Researcher: The target is ribosome maturation factor RimM from a Chitinophagaceae bacterium: MYIHIGKIVASFGTNGELIIEHGMGKVDLKKATALFVEPTKGSYLPYFIERIKHKSDTEMYVKLEEVNTREAVKPLTQKKVWLTETDFRKIAAKNTAISLLKYEVFDGKTLIGTVEEVIEQPHQVLLQVPFGAEDALLPLHQETLVNIDHTQKKIYLNLPDGLLDIYR

The starting antibody Fv, numbered sequentially along each chain, is: VH: EVKLQESGPGLVAPSQSLSITCTVSGFSLTKHFINWVRQPPGKGLEWLGMIYGVRFKEYNSALKSRLSISKDNSKSQVFLKMNSLQTDDTARYYCARFVGGFFDGAKDYWGQGTSVTVSS VL: DIELTQSPASLAVSLGQRATISCRASKSLLFLGKNWMFWYQQKPGQPPKLLIYLASKRASGVPDRFWGSGSGTDFTLNIHPVEEEDAATYYCQHGVELTLTFGAGTKLEIK

Modelled complex:
Amino acid sequence: MYIHIGKIVASFGTNGELIIEHGMGKVDLKKATALFVEPTKGSYLPYFIERIKHKSDTEMYVKLEEVNTREAVKPLTQKKVWLTETDFRKIAAKNTAISLLKYEVFDGKTLIGTVEEVIEQPHQVLLQVPFGAEDALLPLHQETLVNIDHTQKKIYLNLPDGLLDIYR
Amino acid sequence: EVKLQESGPGLVAPSQSLSITCTVSGFSLTKHFINWVRQPPGKGLEWLGMIYGVRFKEYNSALKSRLSISKDNSKSQVFLKMNSLQTDDTARYYCARFVGGFFDGAKDYWGQGTSVTVSS
Amino acid sequence: DIELTQSPASLAVSLGQRATISCRASKSLLFLGKNWMFWYQQKPGQPPKLLIYLASKRASGVPDRFWGSGSGTDFTLNIHPVEEEDAATYYCQHGVELTLTFGAGTKLEIK
Repeated sequence: MYIHIGKIVASFGTNGELIIEHGMGKVDLKKATALFVEPTKGSYLPYFIERIKHKSDTEMYVKLEEVNTREAVKPLTQKKVWLTETDFRKIAAKNTAISLLKYEVFDGKTLIGTVEEVIEQPHQVLLQVPFGAEDALLPLHQETLVNIDHTQKKIYLNLPDGLLDIYR
Repeated sequence: EVKLQESGPGLVAPSQSLSITCTVSGFSLTKHFINWVRQPPGKGLEWLGMIYGVRFKEYNSALKSRLSISKDNSKSQVFLKMNSLQTDDTARYYCARFVGGFFDGAKDYWGQGTSVTVSS
Repeated sequence: DIELTQSPASLAVSLGQRATISCRASKSLLFLGKNWMFWYQQKPGQPPKLLIYLASKRASGVPDRFWGSGSGTDFTLNIHPVEEEDAATYYCQHGVELTLTFGAGTKLEIK
């Protein structure tokens, strides 16, 4: 299983370095051996990491093996970047919102769905889950969070009354 | 260039309804929170509510029964409606895009606000 | 709802000195490894402008003479050295609940 962590947003320099935008904060990707790029939906191409350098909490400079020129980076730009779930769980701190990707979300005893995306902005965190024919956006705050079971990868929320009804 | 601009009625009688339009440009409404904030003359800021995506909305707890936030993505507009106005609803009303995550840098964007006076 | 208590309500500071503004929250703002505290500056006749996000991070274009600190329930905004352009009202805000609130504000005047 692959976890979506961000995207390639630009080339950097002429030697195949690139900039990845991600939602993981300060993480040490040296614990990961490969990134996976999705050139087309459902196709995951592995790239071995040569080096990384911190740029900001949301961007990093990355050099991938066998990607050595600006021209080689160009077809990768705007493509989604993934890790294996195993590597993601080694890197992501348990106390971050992005660590909840692929957890099952419950409202009381009712399974709502699996977290497919985390929308994290300084004022708001939403968990995006498939729900019927569309995606539901579930607020994650101190008042909605009941418990997180990291062993079973389950999140228990107390959602605002009627929130789910607008998605039915 | 990211830009937000409010337009509203200016003067409204008590017990009537307020409608304010926020017109945005330079970004997509589908991927950003839009917040409403008001400021009575000489007083502090009061958050009114927000909208994200198609359906996510939240409101100030004390005002929730009188507020409605909606949007039209095709027109790049967000709407604030407030019912049962009283004189203490007199304020400058702002729409804002608060600082986003890693996509927009660390900058907020506010409209200039529109002044609304509730008076007989 | 979380109550934010700012102090002082007003503050007069000489040019070049330090201004310190406090904000106390009725509940901890620490959630998922972050302190969800925000500081805004508002000059007369202008909309508010973000200075500090997540307690200690400076917004784009904010000079390093502004810095935020604190954790949990107690937070401060510091300005050093104070300059004439810093005369404004400063607001704290939290983002840890579904409903957001601002502090009452602190007016900074230059002596």

Modeller: Every structure and binding outcome here is computed, not measured.

Researcher: Give me a call on light-chain L32→T, K34→R and V96→Y: keep, cut, or indifferent?

Modeller: Cut; predicted binding worsens sharply. In CDR-L1, L32 packs against target A97 and L140 while K34 pairs with target E120; V96 in CDR-L3 touches target Q142. The candidate has no reliable pose, so lost hydrophobic packing is only one possible cause.

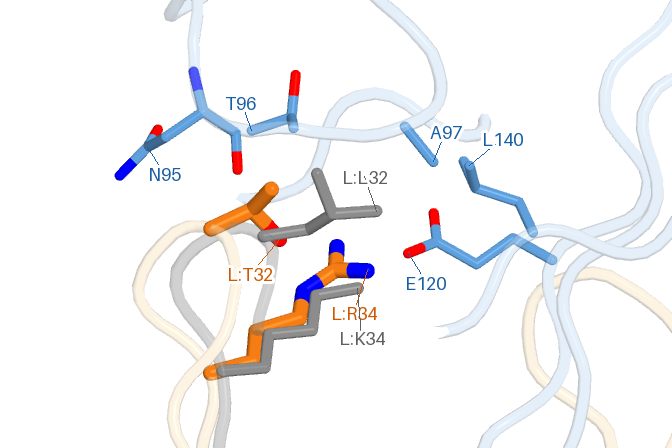
Light-chain L32→T and K34→R overlaid on the baseline pose near target A97, E120 and L140, with old side chains gray, new ones orange and target residues blue. Throughout, dashed lines are the polar contacts of just the one model drawn; the text goes by what most predictions agree on, which may be fewer bonds.

Researcher: Heavy-chain R55→M with light-chain L98→N would impair recognition. True?

Modeller: Not true; predicted recognition stays steady, and the baseline stands. In CDR-H2, methionine still touches target I166 but gives up arginine's salt bridge to target E134 and its hydrogen bond. Asparagine only grazes target P139 and H141, where leucine packs. These contacts appear dispensable, though light-chain L54 may compensate by reaching target P122.

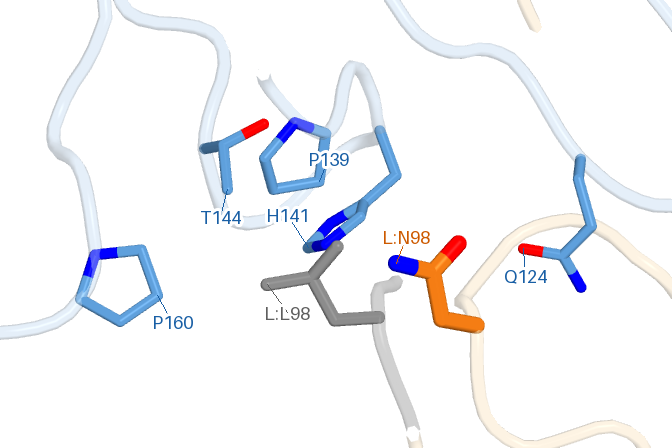
Light-chain L98→N near target Q124, P139 and H141.

Researcher: What do heavy-chain F98→T and light-chain V96→S do to the strength of the complex?

Modeller: They are predicted to weaken it. F98 in CDR-H3 rests against target H123, and the valine against target Q142. Smaller polar side chains may cover those surfaces poorly, but the new placement is uncertain.

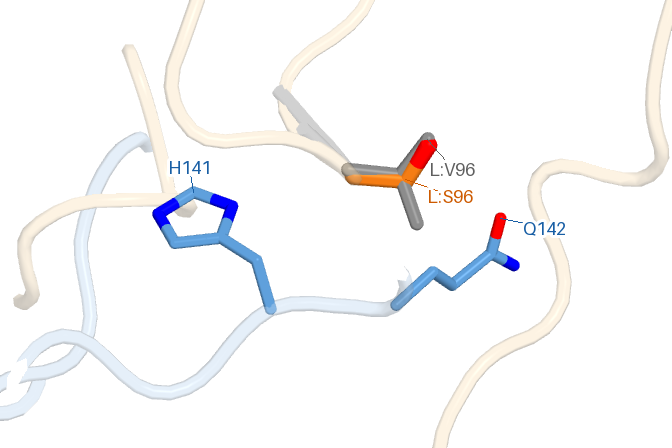
Light-chain V96→S overlaid on the baseline pose beside target H141 and Q142.

Researcher: How do heavy-chain F33→H and F56→Y alter recognition?

Modeller: Predicted recognition worsens. F33 in CDR-H1 covers target Q121, Q124 and L126; F56 in CDR-H2 covers target L126 and L137. Both swaps add polarity near leucines, but without a dependable pose neither can be blamed.

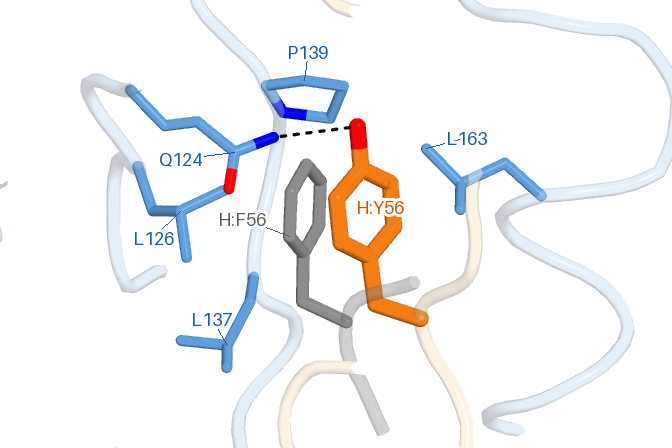
Heavy-chain F56→Y near target L126, L137 and P139.

Researcher: Keep, cut, or indifferent on heavy-chain F56→Y and V99→P with light-chain E97→Q?

Modeller: Keep; predicted binding improves, and this becomes the baseline. Tyrosine retains both leucine contacts and adds target P139, so it is tolerated here. Proline in CDR-H3 packs against target P122, as valine does. Glutamine in CDR-L3 removes a negative charge beside target E143, plausibly easing repulsion, although light-chain K27 loses its salt bridge there. No single swap is isolated.

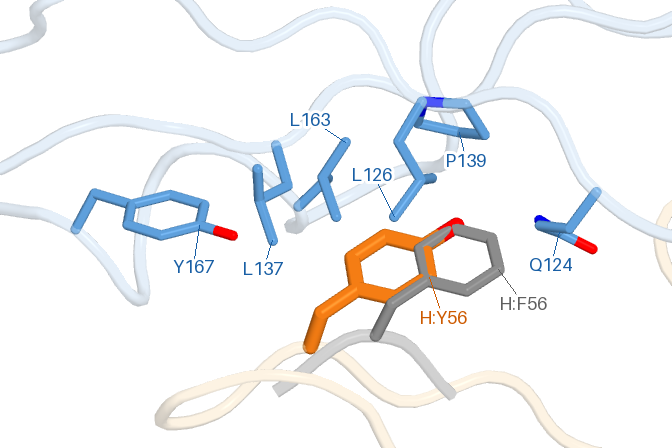
Heavy-chain F56→Y among target L126, L137, P139 and Y167.

Researcher: Heavy-chain P99→A with light-chain F31→Q would impair recognition. True?

Modeller: True; predicted recognition is badly impaired. The proline meets target P122, and F31 in CDR-L1 lies against target L140, H141, Q142 and L145. No trustworthy pose emerges, but glutamine is probably a poor substitute for that broad aromatic contact.

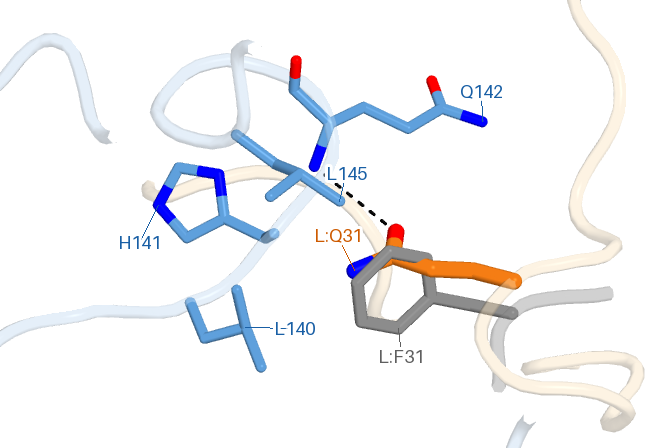
Light-chain F31→Q beside target L140, H141, Q142 and L145.

Researcher: What do heavy-chain F102→R and light-chain V96→H do to the complex's strength?

Modeller: Nothing notable in the prediction, so neither is kept. In the baseline, F102 of CDR-H3 only brushes target E120; arginine forms a salt bridge with target E117 and bonds to the backbone of target H4. Histidine keeps contact with target Q142. However, the pose shifts and heavy-chain contacts with target H123, L126 and P139 are lost, perhaps cancelling the gains.

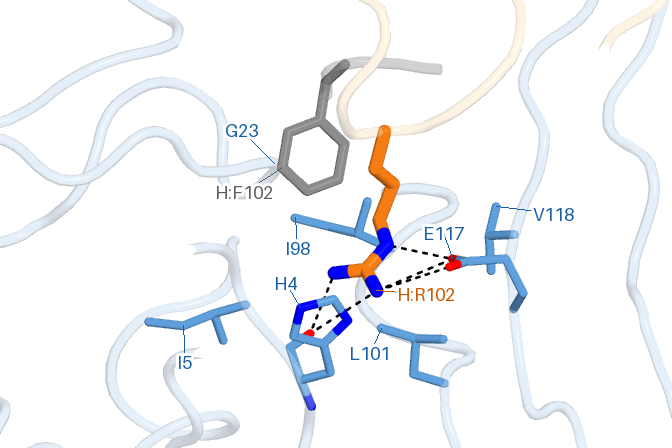
Heavy-chain F102→R near target H4, G23 and E117.

Researcher: How does heavy-chain F102→Y with light-chain L98→P and T99→P alter recognition?

Modeller: Modelled recognition is unchanged, as is the baseline. Tyrosine gains packing against target H22 and G23, while light-chain P98 loses leucine's backbone hydrogen bond to target E143; proline has no amide hydrogen to donate. Light-chain position 99 makes no consistent contact either way.

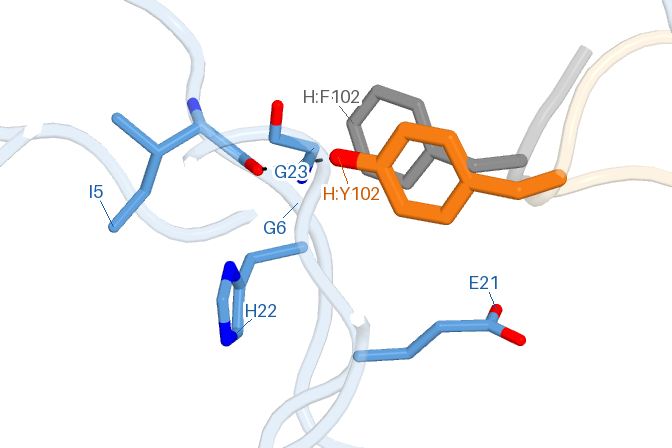
Heavy-chain F102→Y near target E21, H22 and G23.

Researcher: Your call on heavy-chain Y56→M with light-chain S28→P and L32→Y?

Modeller: Cut; expected binding falls steeply. The swaps remove the ring over target L126, L137 and P139, constrain a CDR-L1 backbone that bonds to target Q142, and add bulk beside target A97 and L140. Any could matter, since the pose is unresolved.

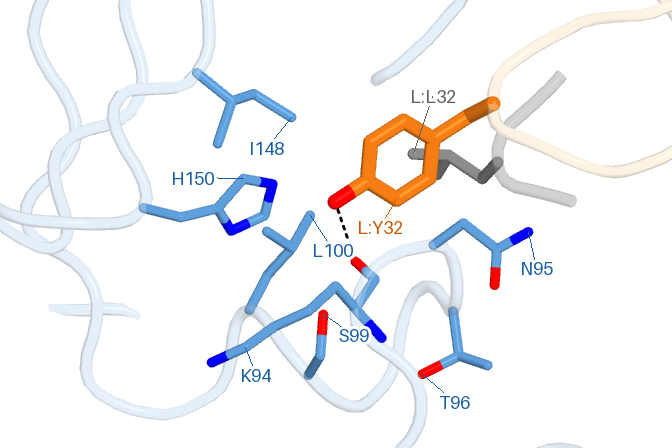
Light-chain L32→Y with target N95, T96 and L100.

Researcher: Heavy-chain E58→L and P99→G with light-chain V96→Q would impair recognition. True?

Modeller: Not true; predicted recognition holds level, and the baseline stays. Position 58 in CDR-H2 hardly reaches the target either way. Glycine loosens contact with target P122, and glutamine loses valine's backbone bond to target Q142. New contacts, including heavy-chain F98 against target P122, may compensate.

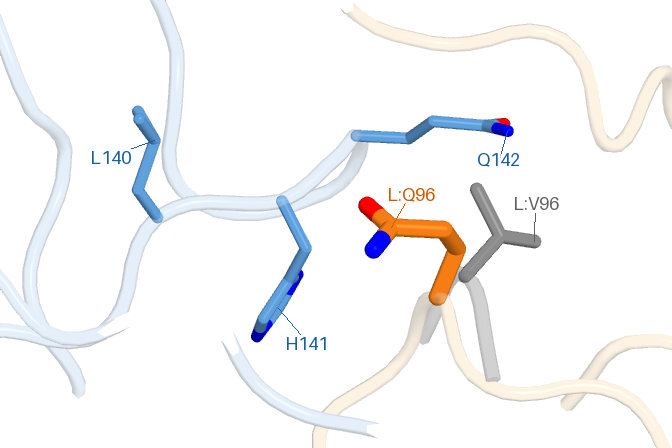
Light-chain V96→Q beside target L140, H141 and Q142.

Researcher: What do heavy-chain F102→Y and light-chain W36→R do to the strength of the complex?

Modeller: They are predicted to strengthen it greatly, and both join the baseline. In CDR-L1, tryptophan packs against target P122, H123 and V125; arginine instead forms a salt bridge with target E120 and a hydrogen bond to the backbone of target P122. Tyrosine settles against target G23, and light-chain G33 gains a backbone bond with target N95. A positive hydrogen-bond donor plausibly suits this acidic spot, but the gain belongs to the pair.

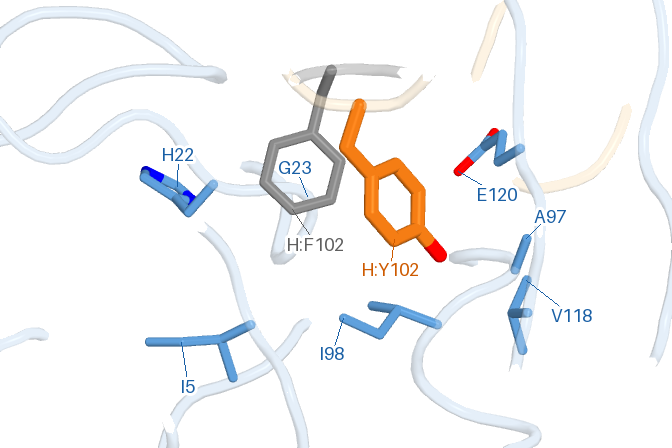
Heavy-chain F102→Y near target H22, G23 and E120.

Researcher: How does heavy-chain Y102→W with light-chain R36→K and Q97→N alter recognition?

Modeller: Predicted recognition is about the same, so none carries forward. Tryptophan extends from target G23 across E21 and H22. Lysine keeps the bond to target P122 but loses the salt bridge, and asparagine still touches target E143. Either that bridge is dispensable or the larger ring offsets its loss.

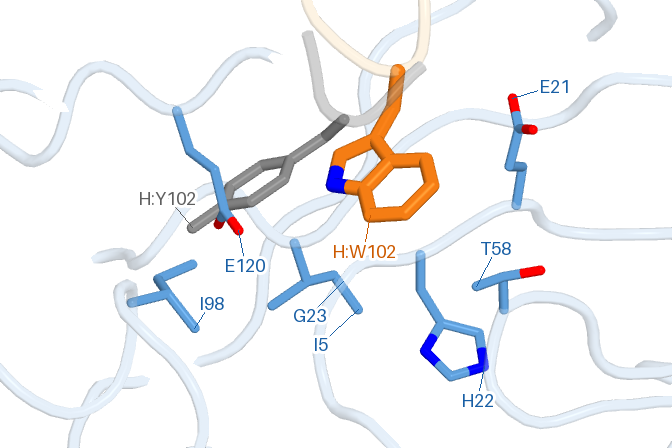
Heavy-chain Y102→W beside target E21, H22 and G23.

Researcher: Keep, cut, or indifferent on heavy-chain Y56→Q and G100→M with light-chain F38→V?

Modeller: Cut; computed binding is far worse. Glutamine trades packing against target L126 and P139 for hydrogen bonds to target L137 and Y167. Methionine, replacing a barely engaged CDR-H3 glycine, reaches target I119, which heavy-chain F33 and Y52 cease to touch. Valine in CDR-L1 keeps target P122 but loses H123. The new bonds apparently cannot repay the lost aromatic packing.

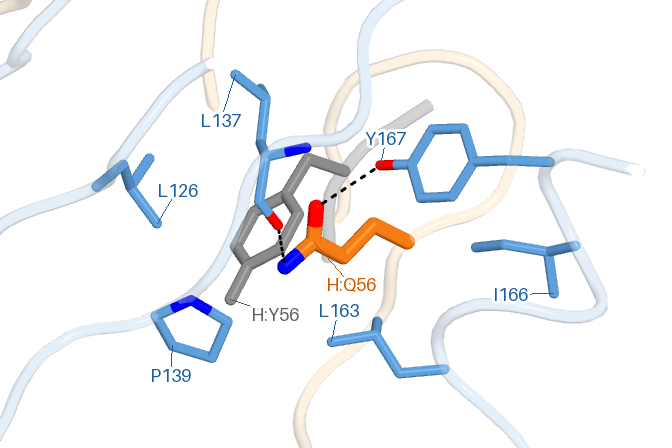
Heavy-chain Y56→Q among target L137, L163, I166 and Y167.

Researcher: Heavy-chain P99→N with light-chain K27→T would impair recognition. True?

Modeller: True, and the predicted loss is large. Proline sits against target P122, whereas K27 in CDR-L1 only skims target Q142. The candidate cannot be placed confidently, and glycine is tolerated at heavy-chain 99 in another candidate, so lost contacts alone do not explain this.

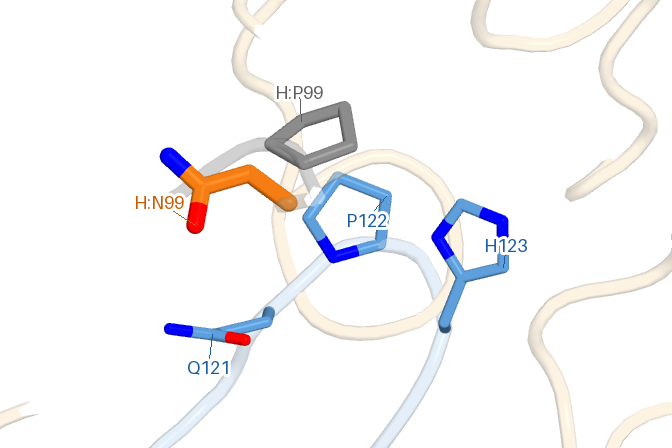
Heavy-chain P99→N overlaid on the baseline pose near target Q121, P122 and H123.

Researcher: What do heavy-chain N35→E and light-chain G33→A do to the complex's strength?

Modeller: Nothing notable is predicted; the baseline remains. Glutamate in CDR-H1 loses asparagine's hydrogen bond to target Q124. Alanine in CDR-L1 preserves the backbone bond to target N95 and adds packing there, possibly balancing the loss.

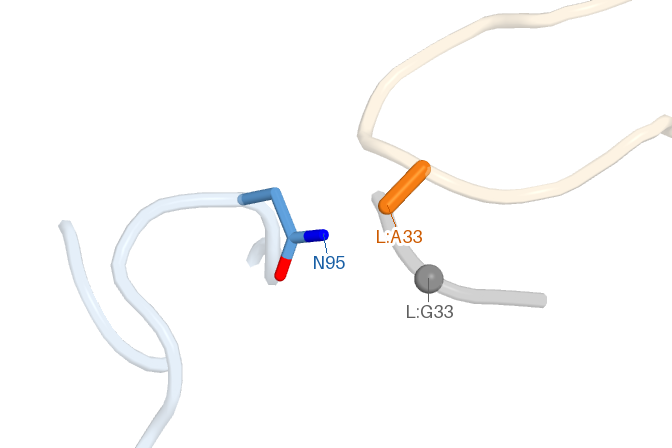
Light-chain G33→A beside target N95.

Researcher: How do light-chain R36→K, F38→D and Y53→F alter recognition?

Modeller: Predicted recognition worsens greatly. Lysine loses both of arginine's bonds, aspartate replaces packing against target P122 and H123 with a hydrogen bond to the latter, and framework position 53 lets go of target P122. Since lysine is tolerated in another candidate, uncovering that proline or adding an acid near target E120 seems the likelier cause.

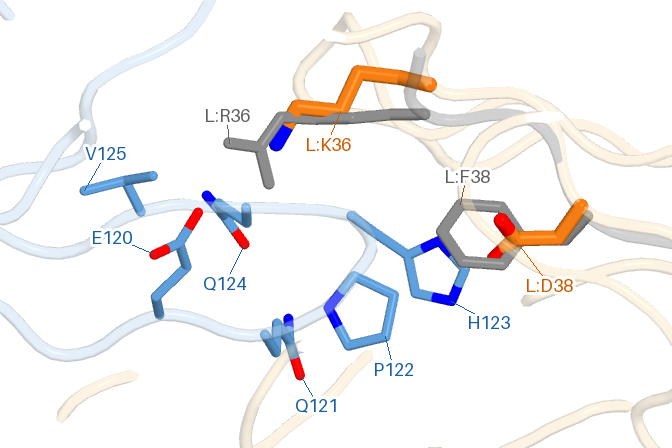
Light-chain R36→K and F38→D near target E120, P122 and H123.

Researcher: Which design is best overall?

Modeller: The one carrying heavy-chain F56→Y, V99→P and F102→Y with light-chain W36→R and E97→Q. Its predicted binding is far better than the starting design's, with a moderately confident interface: VH: EVKLQESGPGLVAPSQSLSITCTVSGFSLTKHFINWVRQPPGKGLEWLGMIYGVRYKEYNSALKSRLSISKDNSKSQVFLKMNSLQTDDTARYYCARFPGGYFDGAKDYWGQGTSVTVSS VL: DIELTQSPASLAVSLGQRATISCRASKSLLFLGKNRMFWYQQKPGQPPKLLIYLASKRASGVPDRFWGSGSGTDFTLNIHPVEEEDAATYYCQHGVQLTLTFGAGTKLEIK

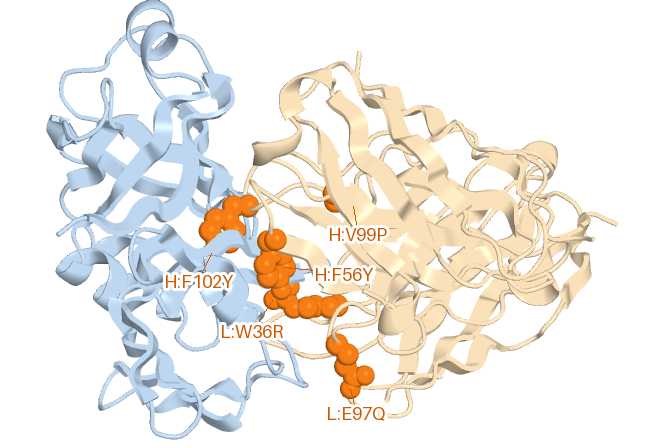
The final complex, with the target pale blue, the binder pale orange and side chains that differ from the start as orange spheres.

Researcher: What does this target want from a binder?

Modeller: The predictions favor aromatic cover in three places: heavy-chain 33, 52 and 56 over the patch around target L126; light-chain F38 and Y53 with heavy-chain F98 around target P122 and H123; and light-chain F31, backed by L32, against target L140. They also favor a positive donor at light-chain 36 near target E120, a neutral amide at light-chain 97 beside target E143, proline at heavy-chain 99, and tyrosine or tryptophan at heavy-chain 102. Heavy-chain 55 and 58 and light-chain 98 look permissive. They disfavor replacing the central rings with small or polar side chains, even where hydrogen bonds result. Because the swaps come in groups, each preference remains an inference.